Scientist: The target is the cell division protein ZapA from Nitrososphaerota.
Target sequence: MVTQSITVNGRNYTIILSEQTTMLVTRLRRLYNASYGDVESFDEISGAISSTINELRKHSINPEPREDDLDGVIQALLKLFEKKDANKS
Starting nanobody, numbered straight along the chain: QVQLQESGGGLVQPGGSLRLSCAASGSISSIIIMGWYRQTPGNQRELVATINIGGGTNYADSLKGRFTISRENAENTVYLQMNSLKPEDTAIYYCKYLIRERGAIVSTYWGQGTQVTVSS

Predicted structure:
């Protein structure tokens, strides 16, 4: 099992670099970067973003992030997989 | 728990410019998407522009080149610069945000709208 440690606000978190984590972060990135052509697209994807964040914090990050750290952890995940995406082109 | 406040609408002559602003306040952890929509009487709200958390933009095809969306993250504010305005741009303009409030709670919010009137 491949993992990586990160520090957010002085607290350590272990990121599980599994295929599931890759899939979830890729989905979150796509949802965050989506172009929305109609009003209903916002409403439809809010639930998808919510469920993706829940799965990440329960299954991909140990321990489960504190609320104060959650944004920092999400940004660290997006950056980790941004570099991987750039390498794979 | 989140409030959106639009400003910058008004009456302008054809060919003129306006800059709309929309600021969000309240319990906000992150703002994922900001957007502008517009509505004329008897019609559905239509997309004008969106800007995502990474700065990526999307515009309605007919409005490209005349309107520019931008965001100021420090102020939780989205702007719409509208140039070369035409009578057909007359509408109520609404901002819409997709916001993560707390944990995995993600919600959408509409502003109350600001009137833009383009008339000679």
């Amino acid at each position: 099992m491949v993992t990586q440690s990160i520090t957010v606000n002085g607290r350590n978190y272990t990121i599980i670099l599994s295929e599931q984590t890759t899939m979830l972060v890729t989905r979150l990135r796509r949802l965050y970067n989506a172009s929305y052509g109609d009003v209903e697209s916002f409403d439809e994807i809010s639930g998808a973003i919510s469920s993706t964040i829940n799965e990440l914090r329960k299954h991909s990050i140990n321990p489960e992030p504190r609320e104060d750290d959650l944004d920092g952890v999400i940004q660290a995940l997006l950056k980790l997989f941004e570099k991987k995406d750039a390498n794979k082109s | 728990q989140v409030q959106l406040q639009e400003s910058g609408g008004g009456l302008v002559q054809p060919g003129g410019s306006l800059r709309l602003s929309c600021a969000a306040s309240g319990s906000i952890s992150s703002i994922i998407i900001m957007g502008w929509y517009r509505q004329t009487p008897g019609n559905q709200r239509e997309l004008v522009a969106t800007i995502n958390i990474g700065g990526g933009t999307n515009y309605a095809d007919s409005l490209k080149g005349r309107f520019t969306i931008s965001r100021e993250n420090a102020e939780n504010t989205v702007y719409l610069q509208m140039n070369s305005l035409k009578p057909e741009d007359t509408a109520i303009y609404y901002c819409k945000y997709l916001i993560r409030e707390r944990g995995a709670i993600v919600s959408t919010y509409w502003g109350q709208g600001t009137q833009v009137t383009v008339s000679s």
Every structure and binding outcome here is computed, and nothing has been measured. Arg100 sits in the binder's CDR3. Does the R100H variant enhance binding to the target?

Colleague: No, it is predicted to reduce binding, and by a large margin. In the starting design, Arg100 forms salt bridges with the target's Glu67 and Asp71 and lies against Leu70. His100 keeps none of that and hydrogen-bonds to the target's Tyr32 instead. Nearby, the backbone of Gly103 loses its hydrogen bond to Glu67. Histidine is mostly uncharged at neutral pH, so it probably answers the two acids poorly. Arg100 stays.

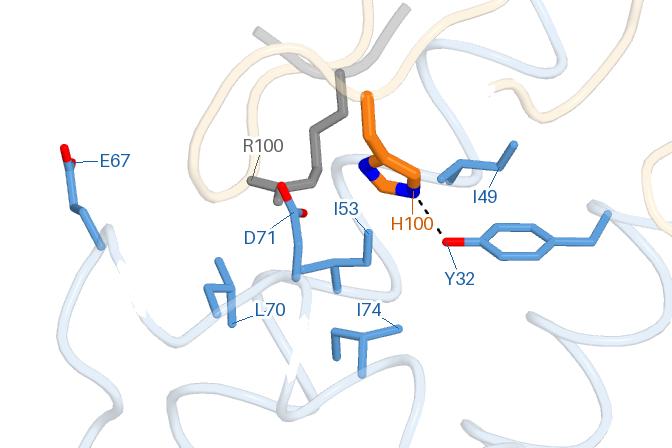
Close-up of R100H, with the old side chain gray, the new one orange and target residues including Tyr32, Glu67 and Asp71 blue. These views use one predicted model apiece and draw its polar contacts as dashes; the discussion ignores those that don't recur across predictions.

Scientist: Gly103 is also in CDR3. Explain what G103L does to binding.

Colleague: It is predicted to impair binding. The glycine's backbone hydrogen-bonds to the target's Glu67. With leucine there, the backbone bonds to Tyr32 and Asp71 instead, and the side chain reaches Tyr32, Asp71, Ile74 and Gln75. That is more local contact, but the whole binder shifts, and Ile32, Ile33 and Tyr37 each lose a hydrophobic contact with the target. The likely reason is that the bulkier side chain doesn't fit the original arrangement. The working design is unchanged.

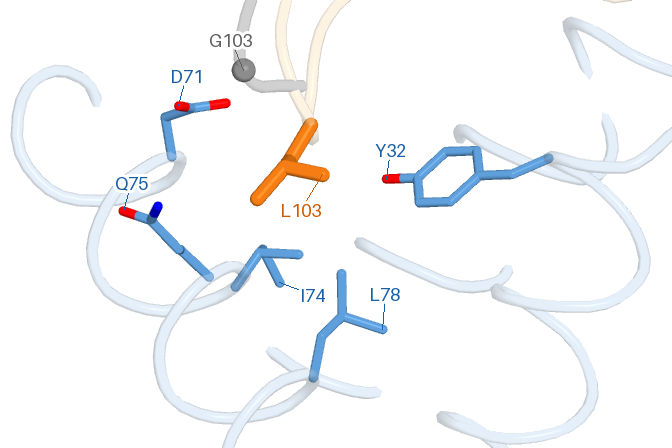
Close-up of G103L, the old binder laid onto the new pose, with the target's Tyr32, Asp71, Ile74, Gln75 and Leu78.

Scientist: Ser29 is in CDR1. Can S29D be regarded as beneficial for engagement of the target?

Colleague: No, the prediction has it as detrimental. Ser29 only grazes the target's Glu67 and Asp71, and Asp29 has no lasting contact with the target at all. The binder also moves, and the side chain of Lys96 gives up its hydrogen bond to the backbone of Val39. A negative charge placed near two target acids would be expected to repel them, which fits the result. Serine is kept.

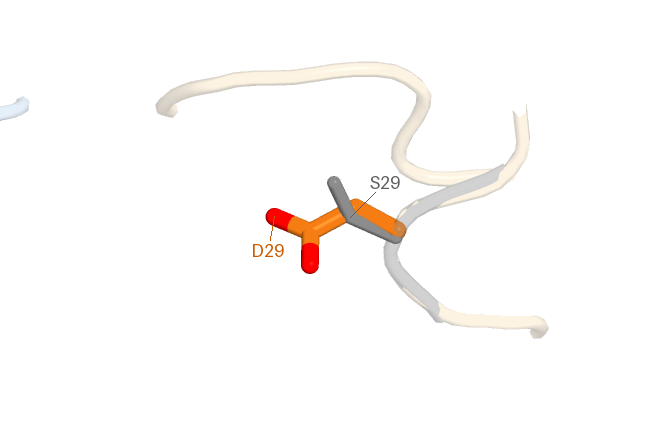
Close-up of S29D, the old binder laid onto the new pose, with no target residue close enough to be drawn.

Scientist: Back to position 100. What consequence does R100M have for binding?

Colleague: Binding is predicted to become weaker. Met100 still touches the target's Asp71, but both salt bridges and the contact with Leu70 are gone. Elsewhere, Thr50 leaves the target's Phe42, and the backbone of Ala104 loses its hydrogen bond to the target's Ser50. Methionine has length but no charge, so it can't pair with the acids. Arg100 remains in the working design.

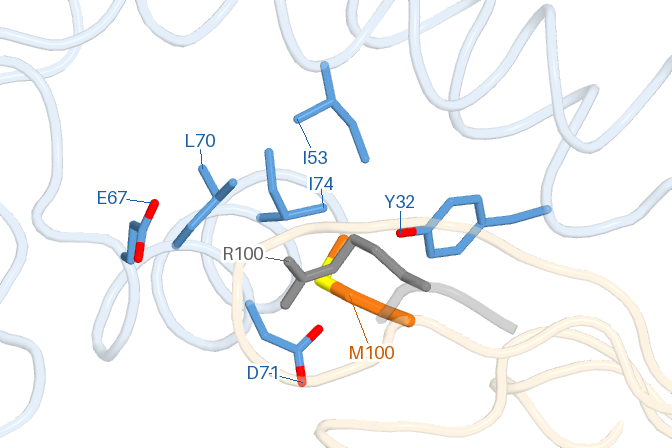
Close-up of R100M, with the target's Tyr32, Glu67, Leu70 and Asp71 among the residues drawn.

Scientist: Ile33, in CDR1, touches the target's Tyr36 and Phe42. Is the I33T variant worse at binding than the working design?

Colleague: No, the two are predicted to be comparable. Thr33 gives up Tyr36 but keeps its contact with Phe42, and nothing else of note changes. Threonine is smaller and more polar than isoleucine, yet it still has a methyl group to offer, which may be enough here. As there is no gain, the isoleucine is kept.

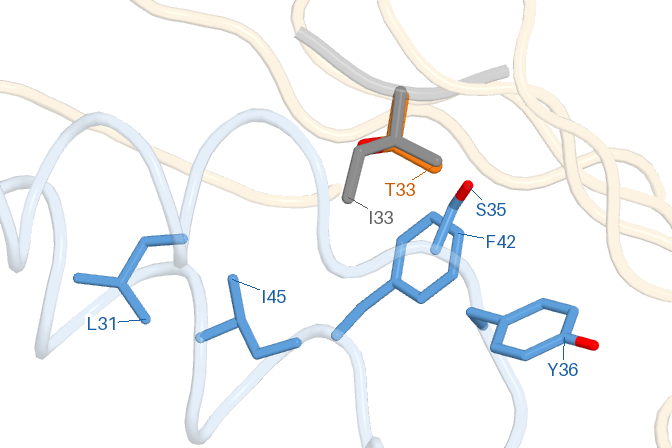
Close-up of I33T, with the target's Tyr36 and Phe42 among the residues drawn.

Scientist: Now a rigid residue at 103. Does the G103P variant enhance binding?

Colleague: No, predicted binding is essentially unaltered. The backbone hydrogen bond moves from the target's Glu67 to Tyr32, and the proline ring rests against Asp71, Ile74 and Gln75. The binder shifts, as it does with leucine. Ile32, Tyr37 and Leu47 each lose a contact, while Asn52, Arg100 and Arg102 each gain one. The gains and losses may simply offset each other. Glycine stays.

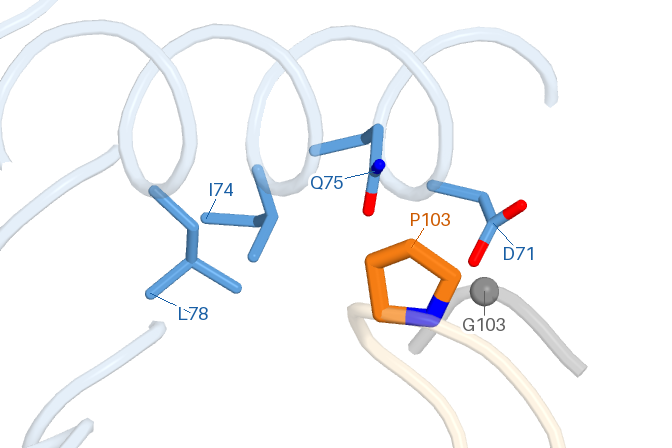
Close-up of G103P, the old binder laid onto the new pose, with the target's Asp71, Ile74, Gln75 and Leu78.

Scientist: Explain what R100L does to binding.

Colleague: It is predicted to impair it. Leu100 touches only the target's Asp71, and the salt bridges to Glu67 and Asp71 disappear. Ala104 also loses its backbone hydrogen bond to the target's Ser50 and its contacts with Ile53 and Asn54. As with methionine, an uncharged side chain has nothing to pair with the acids. The working design still carries Arg100.

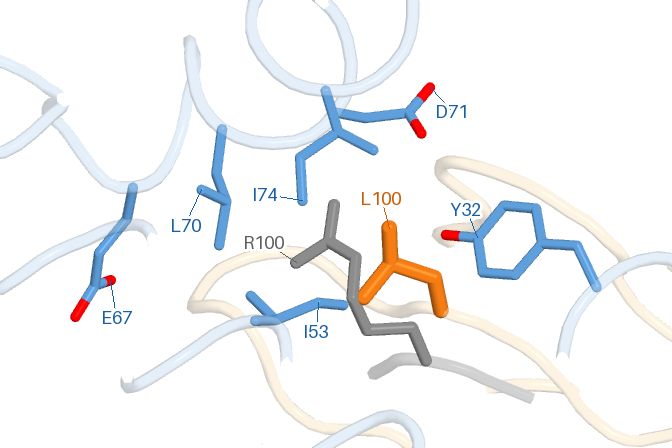
Close-up of R100L, with the target's Tyr32, Glu67, Leu70 and Asp71 among the residues drawn.

Scientist: Leu98 in CDR3 sits among the target's Phe42, Ile45, Ser46 and Ile49. Can L98Q be regarded as beneficial?

Colleague: No, it is predicted to be detrimental. Gln98 makes a hydrogen bond to Ser46 but gives up the contacts with Phe42, Ile45 and Ile49. Ile32 and Ile33 lose hydrophobic contacts too. A polar amide is probably a poor match for such a greasy pocket, and one hydrogen bond doesn't appear to repay the loss. Leucine is retained.

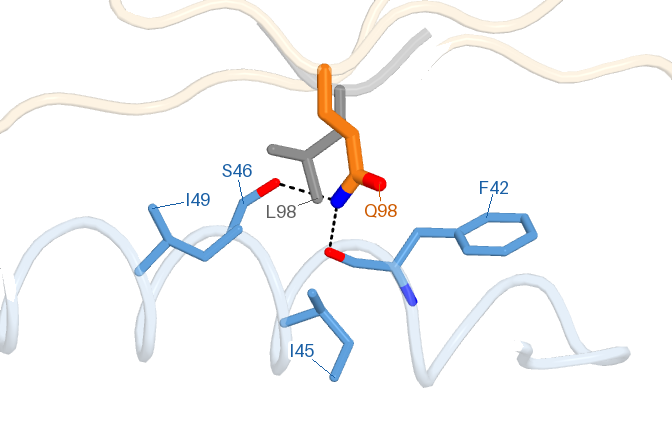
Close-up of L98Q, with the target's Phe42, Ile45, Ser46 and Ile49.

Scientist: Asn58, in CDR2, lightly brushes the target's Ser35 and Tyr36. What consequence does N58L have?

Colleague: Binding is predicted to become weaker. Leu58 finds the target's Val39, a sensible hydrophobic partner, but the binder settles differently. Ile32 then loses Ile49, Ile33 loses Tyr36 and Tyr37 loses Val39. The new contact may cost more than it brings. Asn58 stays.

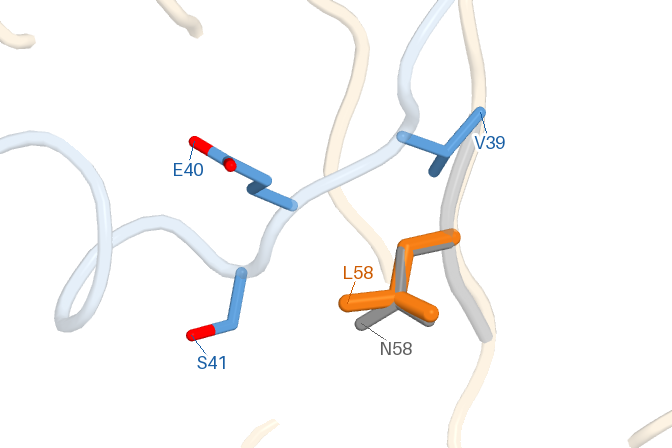
Close-up of N58L, the old binder laid onto the new pose, with the target's Val39, Glu40 and Ser41.

Scientist: Ile32, in CDR1, lies against the target's Tyr32 and Ile49. Is the I32S variant worse than the working design?

Colleague: Yes, far worse by prediction. Ser32 leaves only a faint touch on Tyr32 and nothing on Ile49. The side chain of Lys96 also loses its hydrogen bond to the backbone of the target's Val39. Serine is small and polar, so it likely leaves a hydrophobic spot unfilled. Isoleucine is kept.

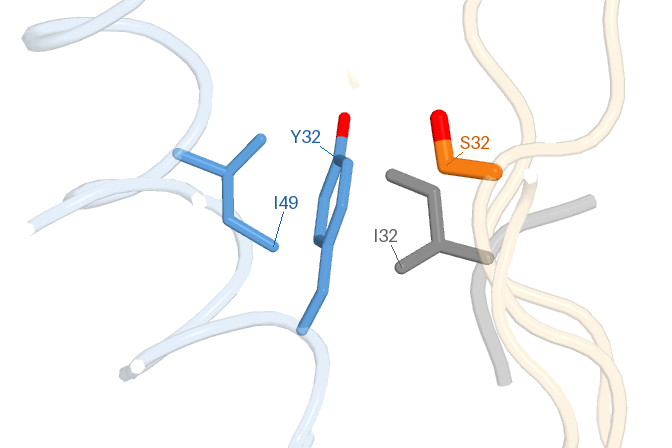
Close-up of I32S, with the target's Tyr32 and Ile49.

Scientist: Position 29 again, with a milder change. Does the S29T variant enhance binding?

Colleague: No, it is predicted to reduce it. Thr29 keeps a slight touch on the target's Asp71 but not on Glu67. Asn52 gains a hydrogen bond to the backbone of the target's Tyr32, while Lys96 and Thr108 each lose one, to Val39 and Asp43. Those losses are far from position 29, and the contacts don't clearly explain the result. Serine stays.

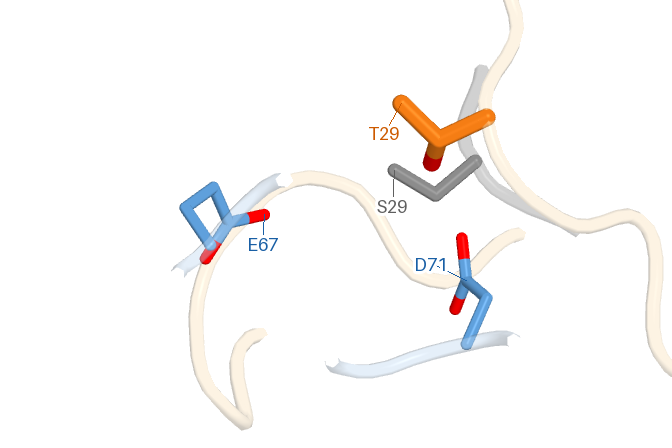
Close-up of S29T, with the target's Glu67 and Asp71.

Scientist: Ala104, in CDR3, nestles against the target's Ser50, Ile53 and Asn54. Explain what A104T does.

Colleague: It is predicted to impair binding. The backbone hydrogen bond to Ser50 survives, and Thr104 still touches Ile53 and Asn54 while adding Arg57. Only the side-chain contact with Ser50 is lost. On paper that looks like an even trade, so the contacts don't account for the drop. Alanine remains.

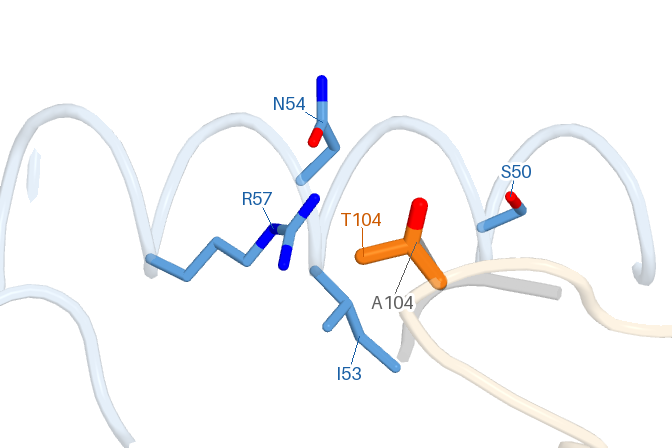
Close-up of A104T, with the target's Ser50, Ile53, Asn54 and Arg57.

Scientist: Val106, also in CDR3, meets the target's Ser46, Ile49 and Ser50. Can V106K be regarded as beneficial?

Colleague: No, the prediction is that it is detrimental. Lys106 holds no steady contact with the target. The neighboring Ile105 picks up Ile49 and Ser50, but Ile32, Ile33 and Thr50 each lose a contact. A charged side chain probably prefers water to this largely uncharged surface. Valine is kept.

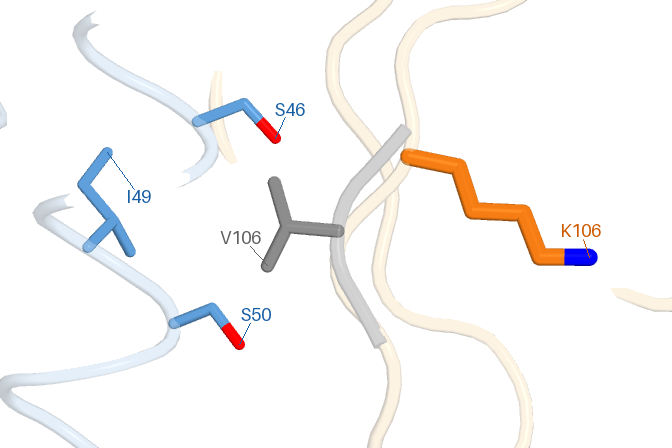
Close-up of V106K, with the target's Ser46, Ile49 and Ser50.

Scientist: What consequence does L98M have, at the position where glutamine was tried?

Colleague: Binding is predicted to become stronger. Met98 keeps all four of leucine's contacts and adds the target's Tyr36. The side chains of Tyr37, Asn52 and Asn58 gain hydrogen bonds to the backbone of Tyr36, Tyr32 and Ser35. Lys96 loses its bond to the Val39 backbone, and Thr50 loses Phe42. Methionine is hydrophobic like leucine but longer, which may explain its extra reach. The working design now carries Met98.

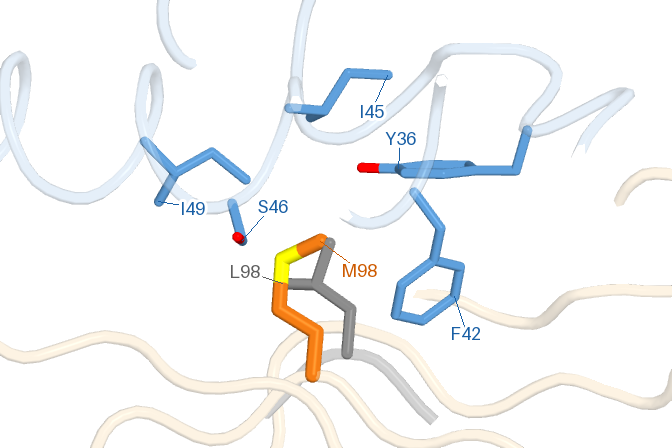
Close-up of L98M, with the target's Tyr36, Phe42, Ile45, Ser46 and Ile49.

Scientist: With Met98 in place, take Ile53 in CDR2, which rests on the target's Tyr32. Is the I53R variant worse than the working design?

Colleague: Yes, it is predicted to be far worse. Arg53 only skims Tyr32 and Asn33. Ser29 loses a hydrogen bond to the target's Glu67, Asn58 loses its bond to the Ser35 backbone, and Met98 loses Tyr36. Swapping a hydrophobic side chain for a charged one likely forfeits the contact with the tyrosine ring. Ile53 stays alongside Met98.

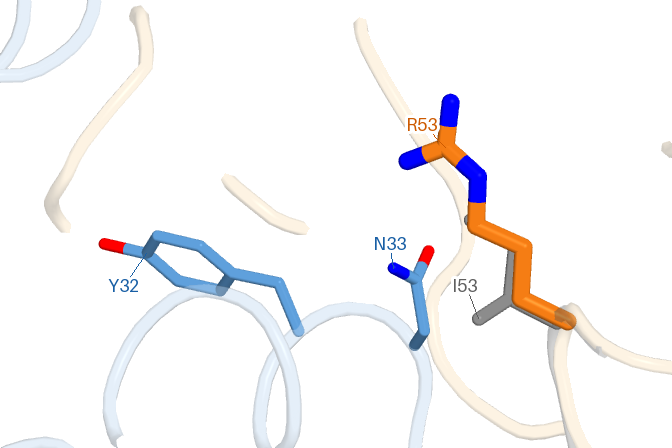
Close-up of I53R, the old binder laid onto the new pose, with the target's Tyr32 and Asn33.

Scientist: Next door, Gly54 has no steady contact with the target. Does the G54L variant enhance binding?

Colleague: Yes, it is predicted to enhance binding. Leu54 reaches the target's Tyr32 and Leu78, and Asn52 now lies against Tyr32 as well. Met98 gives up Ile45 but keeps its other contacts. A hydrophobic side chain probably covers surface that glycine leaves bare. Leu54 joins Met98 in the working design.

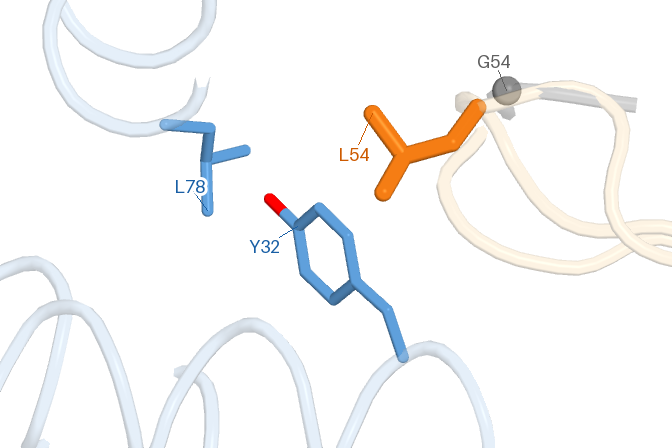
Close-up of G54L, with the target's Tyr32 and Leu78.

Scientist: Which design is the best overall, and how does it compare with the start?

Colleague: The one carrying L98M/G54L, which is predicted to bind far better than the starting design.
Final sequence: QVQLQESGGGLVQPGGSLRLSCAASGSISSIIIMGWYRQTPGNQRELVATINILGGTNYADSLKGRFTISRENAENTVYLQMNSLKPEDTAIYYCKYMIRERGAIVSTYWGQGTQVTVSS

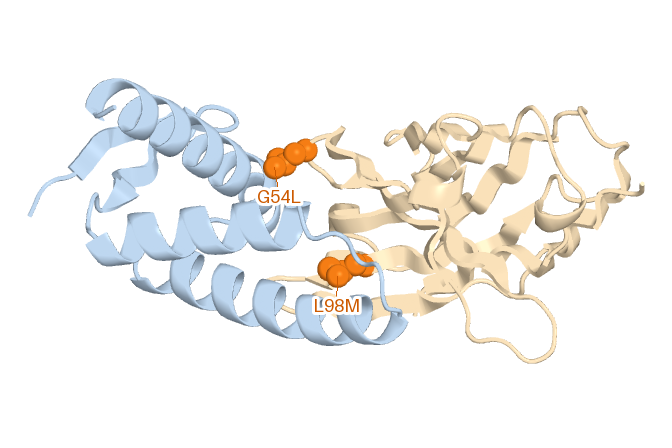
The whole final complex, target pale blue and binder pale orange, with the side chains that differ from the start shown as orange spheres.

Scientist: So what does this target want from a binder?

Colleague: The predictions favor a hydrophobic center with a positive charge beside it. Position 98 faces the target's Phe42, Ser46 and Ile49 and wants a hydrophobic side chain. Methionine does better than leucine, and glutamine does worse. Around the target's Tyr32, positions 32 and 53 favor isoleucine, with serine at 32 and arginine at 53 both costing a great deal. Leucine at 54 adds to that patch, though it is tested only with Met98 present.

Position 100 wants arginine, facing Glu67 and Asp71. Histidine, methionine and leucine all lose the salt bridges and all do worse. Near the same acids, serine at 29 is preferred to aspartate or threonine, though only the aspartate result has a ready explanation.

Scientist: And the remaining positions?

Colleague: Keep valine at 106, since lysine loses its contacts there. Keep alanine at 104 and asparagine at 58, with less certainty about why. Position 33 tolerates threonine, and 103 accepts proline but not leucine, so neither looks like a place where the tested changes bring a gain.

The things to avoid are polar or charged side chains in the hydrophobic center, loss of the positive charge at 100, and bulk that makes the binder shift. N58L and G103L both gain local contacts and still come out weaker, so a new contact is worth having only if the rest of the interface holds.